A methionine in a target helix, flanked by a phenylalanine and a tyrosine, sits at the heart of this site on a DUF1844 domain-containing protein. The binder is a helical minibinder of 87 residues. All structures and outcomes here are computed predictions, not measurements.

Target: MQKHEKPKKEIKKEKKEEEKKEEEEKEEERVEEPKLLDDPIKVKDILFMYILSLEGKAWAYLDLVVHPETQKHKKDVGEARLAIDTIDAIYKIIEDHLSPEEKKDIQVRLTNLRLNFVK

Starting binder: SSDADRLVNDLTKVVLEGKEKGDTALEAAKKFKKVLKEYKGKDVNKYALSFAFNLASSMINYIESGGPLSFEMVKKAVAFSISLIRQ

The predicted pose of the binder on its target:
Amino acid sequence: MQKHEKPKKEIKKEKKEEEKKEEEEKEEERVEEPKLLDDPIKVKDILFMYILSLEGKAWAYLDLVVHPETQKHKKDVGEARLAIDTIDAIYKIIEDHLSPEEKKDIQVRLTNLRLNFVK
Amino acid sequence: SSDADRLVNDLTKVVLEGKEKGDTALEAAKKFKKVLKEYKGKDVNKYALSFAFNLASSMINYIESGGPLSFEMVKKAVAFSISLIRQ
Repeated sequence: MQKHEKPKKEIKKEKKEEEKKEEEEKEEERVEEPKLLDDPIKVKDILFMYILSLEGKAWAYLDLVVHPETQKHKKDVGEARLAIDTIDAIYKIIEDHLSPEEKKDIQVRLTNLRLNFVK
Repeated sequence: SSDADRLVNDLTKVVLEGKEKGDTALEAAKKFKKVLKEYKGKDVNKYALSFAFNLASSMINYIESGGPLSFEMVKKAVAFSISLIRQ
């Protein structure tokens, strides 16, 4: 009475062909994608982008400009306060990474936001 | 989605063509905002699109009010927005 087992060579060949196909698909995808940056974005750059975005939200929630995403006015003093306080916190973390001009500019903007803030 | 892929291609063109043509940071930020506006309501993650649109608008406002922003920073903002769109 003979035992019939599937050859290991056939199983190994099927696995190898599957892996090769997956690698080729990944390589084709990489080759087609254009390269925007030579180096990764630094955390300080992301945090600077957050400062800019939060300033925009602060002005919008103070009801001095429209919200860009809705093109509508909506006042919310609590959201404006959160944005202003968060700008200040982020600034204190990254200020040593900013140029003197950037530091002065953000400080002036933060002062202007506070002057326009209503309780 | 095919809308997200198309948006990423259009955003990439803003940067690559802008660099080739010598666009200013303001010109690049305006093109960035314009491309994003064209995808409102399309099959793109709406939170990623909203963040990118707010960022583009904020960069324009920053530059127009005298803030120092380079084309390189606009390029980084576009790349960051692409990473959010592709999540």

That methionine is target M49. Residues belong to the binder unless marked as the target's, and each mutant is compared with the working design, the best one so far.

## L55H and F80I

L55 in helix 3 rests on target M49, while F80 in helix 4 covers target I41, I46, M49 and Y50. The mutant ranks far worse and is dropped. H55 keeps its partner, adds target Y50 and hydrogen-bonds to target S53, but I80 reaches only target I41 and M49, and S58 loses a hydrogen bond to the target backbone. Either a polar histidine or a branched isoleucine may suit this greasy patch poorly.

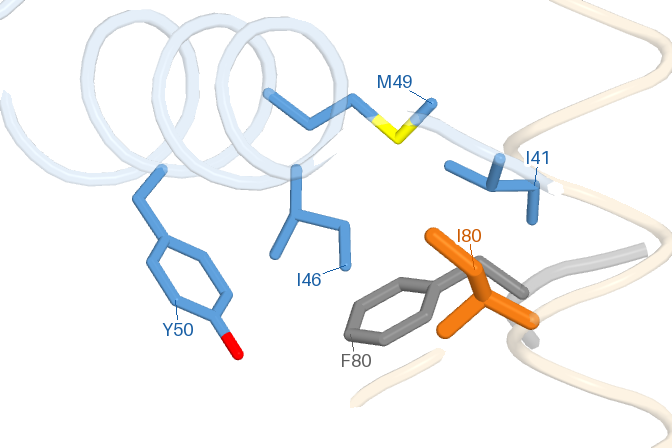
F80I, with the old side chain gray, the new one orange, and target I41, I46, M49 and Y50 blue. These views use one predicted model apiece and draw its polar contacts as dashes; the text goes by what most predictions agree on, which may be fewer bonds.

## M73I and I82Y

In helix 4, M73 lies against target D45 and F48, and I82 grazes target L36. The pair is predicted to destabilize the complex and is discarded. Y82 stays peripheral and I73 only brushes the target, suggesting that isoleucine lacks the reach needed there.

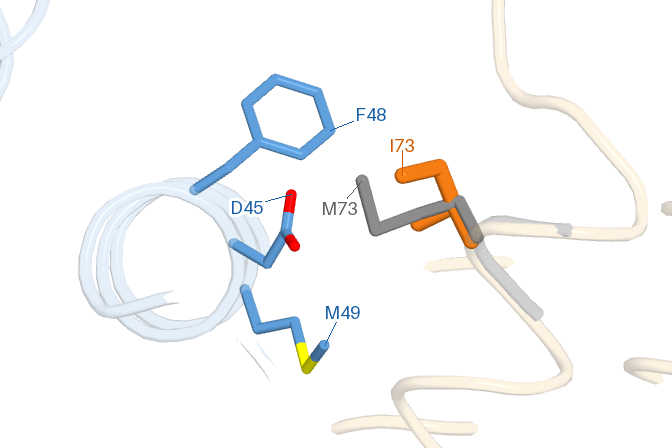
M73I beside target D45, F48 and M49.

## M73R and A79V

The same M73 changes along with A79, which touches target L36 and L37. This mutant ranks better and becomes the working design. R73 keeps target F48 and forms salt bridges with target D45 and E102, while V79 adds target I41. Both plausibly help: arginine offers a long nonpolar stem with a charged tip, and valine adds hydrophobic surface.

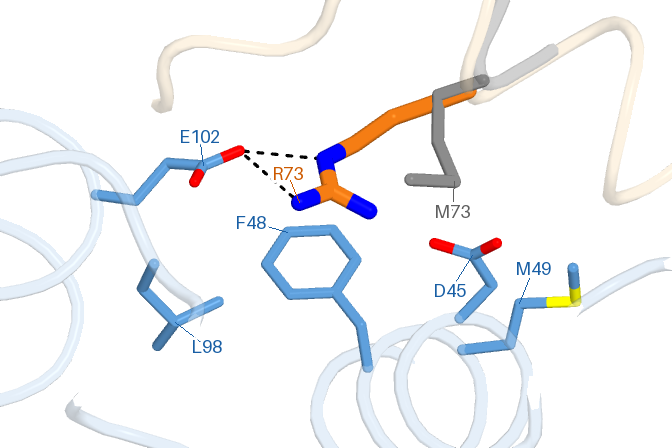
M73R among target D45, F48 and E102.

## V15L, S58D, Y62W and S65R

V15 in helix 1 touches target L36. In helix 3, S58 and Y62 meet target L52, Y62 hydrogen-bonds to target D105 and R109, and S65 also bonds to that arginine. The mutant ranks far worse and is rejected. It has no reliably modelled placement, so disruption of this polar network is only a guess.

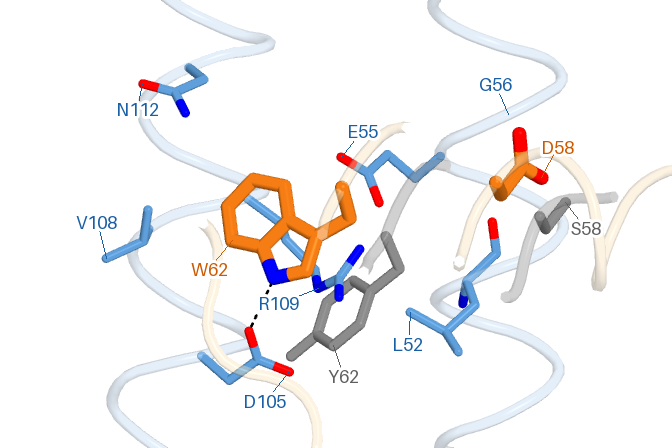
Y62W and S58D near target L52, E55, D105 and R109.

## S50N and V79A

S50 in helix 3 has no consistent partner, whereas V79 touches target L36, L37 and I41. The result ranks worse, so S50 and V79 stay. A79 retains only target L37, and N50 gains nothing. Lost hydrophobic packing at 79 is the likelier cause.

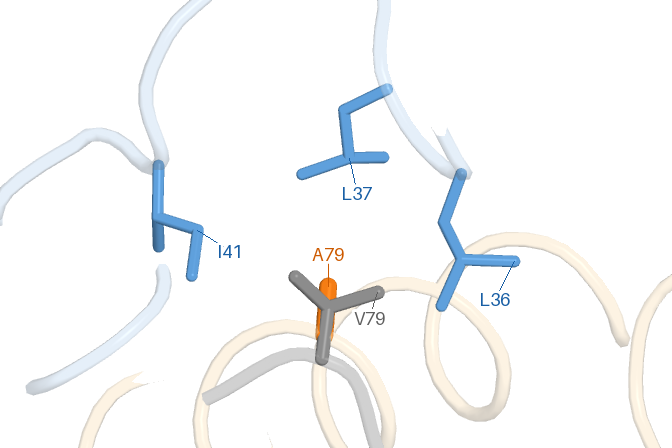
V79A facing target L36, L37 and I41.

## N9H and S58F

N9 in helix 1 makes no lasting contact, and S58 sits against target L52. These mutations are predicted to destabilize the complex and are left behind. H9 remains uninvolved, while F58 moves to target S53, G56, K57 and P68. Despite that wider reach, the ring may be too bulky here.

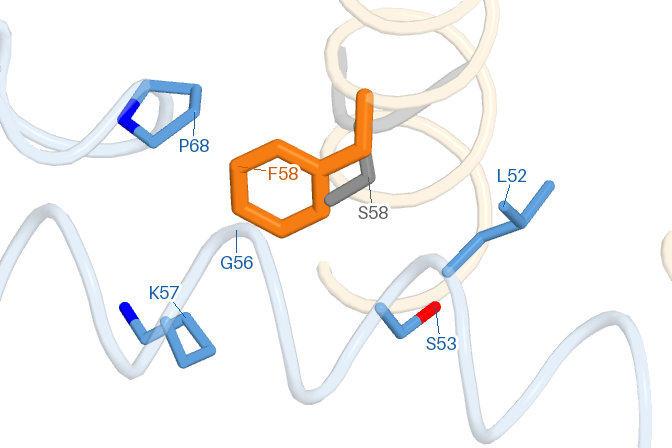
S58F with target L52, S53, G56, K57 and P68.

## K40R and G66K

Both are loop positions, K40 skimming target E69 and G66 skimming target D105 and R109. The ranking is about unchanged, and neither mutation is adopted. R40 hydrogen-bonds to the backbone of target E69, while K66 remains marginal. A bond at the rim may be worth little because water competes for it.

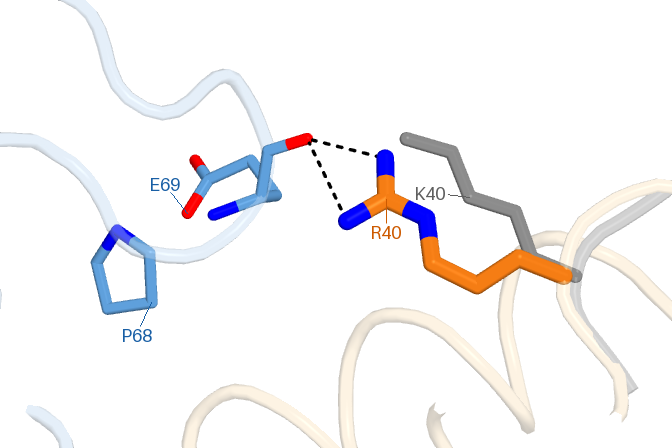
K40R next to target P68 and E69.

## P68F and K75E

The binder's loop residue P68 lies on target E101, E102 and D105, and K75 in helix 4 leans on target L37. The mutant ranks about level, leaving the working design as it is. F68 touches target E101 and bonds through its backbone to target D105. E75 still meets target L37, perhaps because that contact uses the stem rather than the charge.

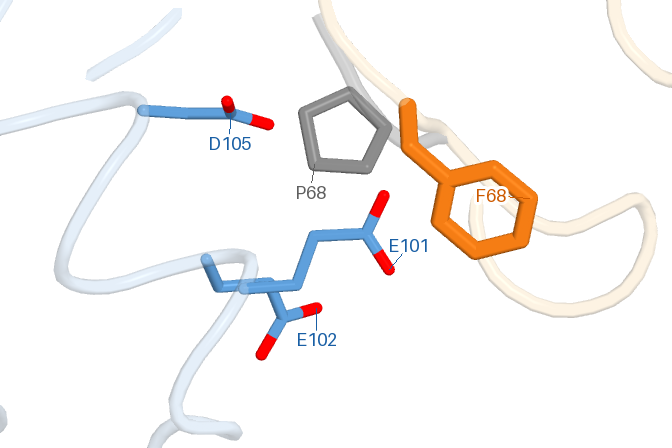
Binder P68F alongside target E101, E102 and D105.

## T12I, K40R, N61F and F80L

T12 in helix 1 touches target P34 and L36, K40 grazes target E69, N61 in helix 3 has no regular partner, and F80 covers target I46 and M49. Together the mutations are predicted to stabilize the complex, and all carry forward. I12 adds target E33, F61 finds target W59, L80 keeps the same partners and R40 stays marginal. The new aromatic pairing is an appealing explanation, though nothing isolates it.

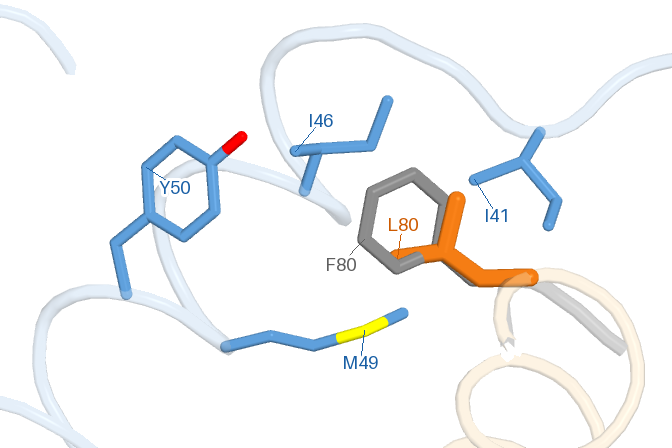
F80L against target I41, I46, M49 and Y50.

## I12R, L16I, P68K and L69P

I12 and L16 cover target P34 and L36, with I12 also reaching target E33. P68 lies on the target's acidic patch, and L69 on target F48. This combination ranks worse and is set aside. R12 bonds to the backbone of target P34 and I16 keeps its partners, but K68 hardly engages and P69 loses contact. Weaker packing by this binder loop probably contributes.

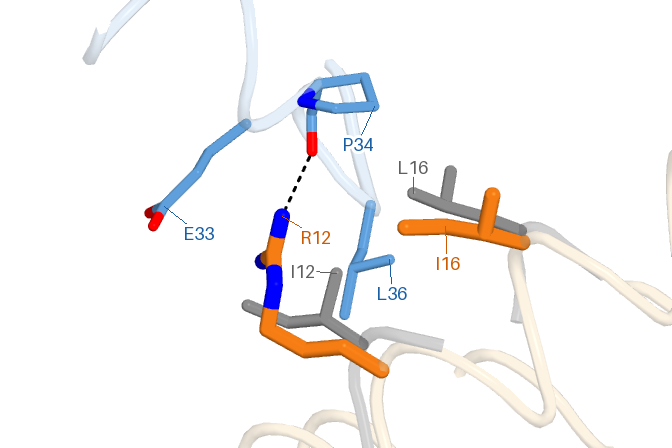
I12R and L16I by target E33, P34 and L36.

## L16I, S57Y, A77V and R86N

L16 touches target P34 and L36, S57 meets target P68, A77 faces target M49, and R86 forms a salt bridge with target E33. The set is predicted to destabilize the complex greatly and is not kept. N86 loses the bridge, while the other mutated residues keep their partners. L80 also comes off target M49, so crowding by V77 may add to the cost.

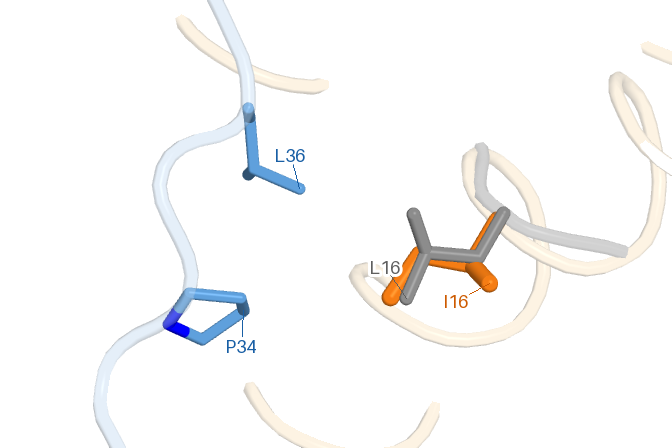
L16I beside target P34 and L36.

## S50N and F51W

In helix 3, S50 has no stable contact and F51 rests on target Y50. The mutant ranks better, and both mutations join the working design. W51 stays on that tyrosine, N50 still lacks a partner, and F53 regains target E69. The larger indole may cover the tyrosine more fully, although an indirect effect of N50 remains possible.

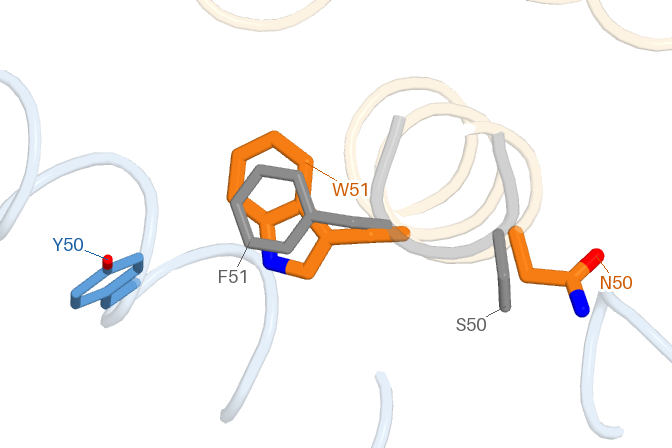
F51W and S50N with target Y50.

## F61V, L80I, I82L and R86Q

F61 lies on target E55 and W59, L80 touches target M49, I82 grazes target L36, and R86 pairs with target E33. This mutant ranks far worse and is abandoned. V61 and Q86 disengage, I80 trades target M49 for target I41 and I46, and L82 stays peripheral. The lost ring contact, salt bridge and methionine packing could each matter.

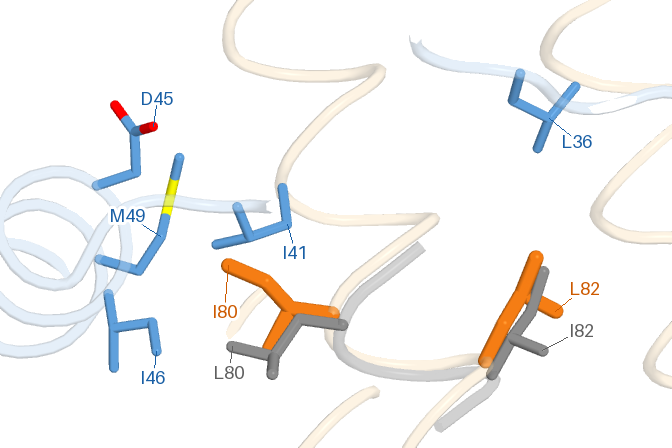
L80I and I82L near target L36, I41, I46 and M49.

## F61N, I63E, S65N and R73L

F61 covers target E55 and W59, I63 has no persistent contact, S65 bonds to target R109, and R73 bridges target D45 and E102. A large destabilization is predicted, so none is retained. N61 and E63 have no partners, N65 keeps only its backbone bond, and L73 touches target F48 and M49 without salt bridges. The binder also shifts, probably because several anchors go at once.

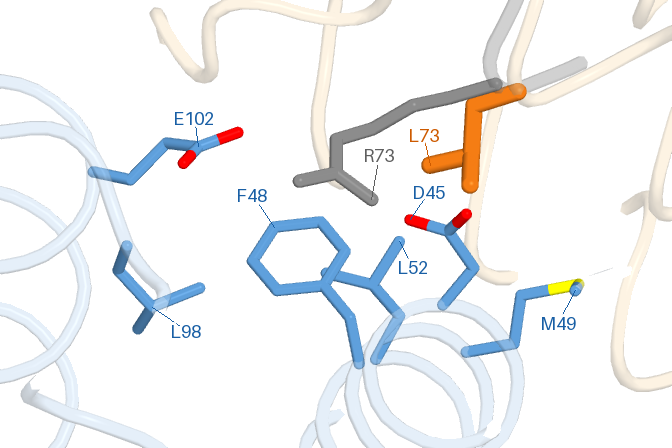
R73L among target D45, F48, M49 and E102.

## G67E and L80M

G67 in the loop skims target D105 and R109, and L80 sits on target M49. The pair ranks far worse and is dropped. M80 spreads over target I46, M49 and Y50 and E67 stays marginal, but neighboring P68 loses target E101, E102 and D105. Glutamate may distort the loop or be repelled by those acids, though M80 could share the blame.

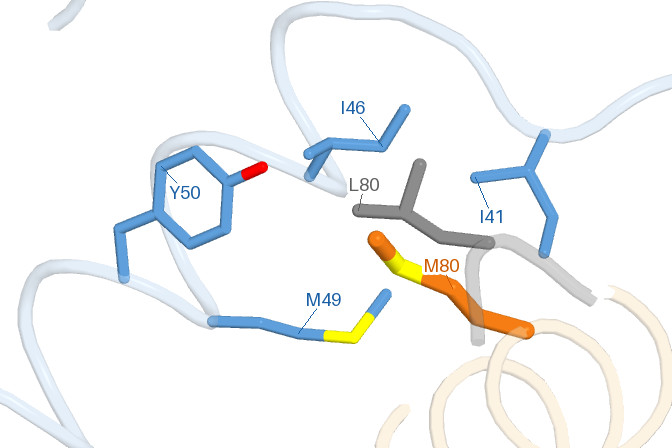
L80M facing target I41, I46, M49 and Y50.

## K37E and F53I

K37 in helix 2 has no regular partner, while F53 in helix 3 covers target P68 and E69. Predicted stability is essentially unchanged, and the working design stands. E37 brushes target Q71, and I53 keeps only target P68. New contacts from R40 and N50 to this stretch of the target may compensate.

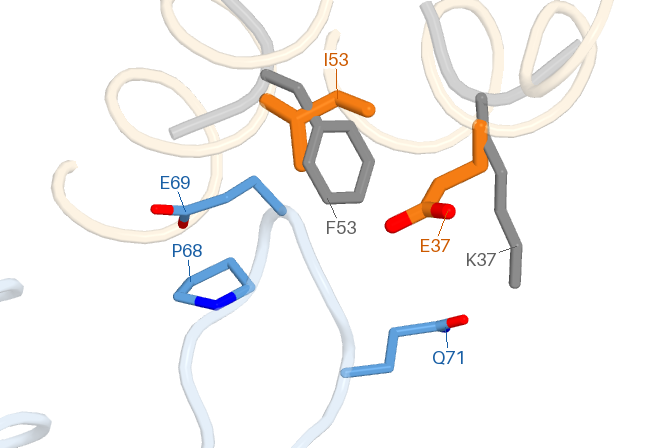
F53I and K37E near target P68, E69 and Q71.

## What the predictions favor

The best design overall is the one that gains S50N and F51W, on top of T12I, K40R, N61F, M73R, A79V and F80L. It ranks far better than the start, and its interface is predicted with confidence.

Final binder: SSDADRLVNDLIKVVLEGKEKGDTALEAAKKFKKVLKEYRGKDVNKYALNWAFNLASSMIFYIESGGPLSFERVKKAVVLSISLIRQ

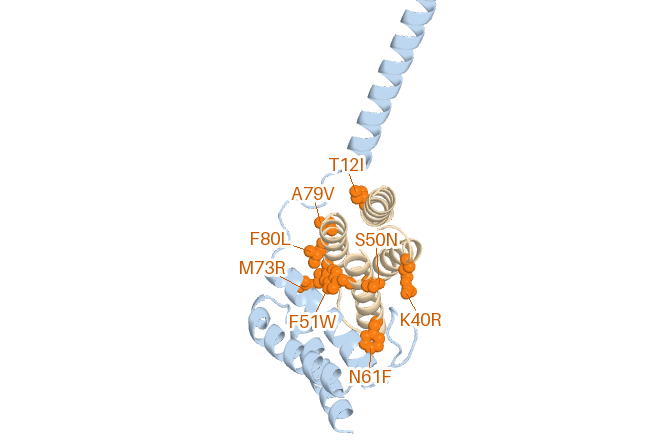
The final complex, with the target pale blue, the binder pale orange and side chains that differ from the start as orange spheres.

Because the mutations come in groups, preferences at single positions are inferences. The predictions favor hydrophobic cover for target M49 from L55, A77 and L80, and for the loop around target L36 from I12, V15, L16 and V79. They also favor aromatic partners for aromatic residues, with W51 on target Y50 and F61 on target W59.

Around that core, the favored design uses long, positive side chains for the target's acids: R73 for target D45 and E102, K76 for target D45, and R86 for target E33. Y62 and S65 supply hydrogen bonds in the region of target D105 and R109.

Mutants rank worse when they include a bulky or acidic residue at 58, an aliphatic replacement at 73, isoleucine at 80, glutamate at 67 or proline at 69, or when they give up F61 or R86.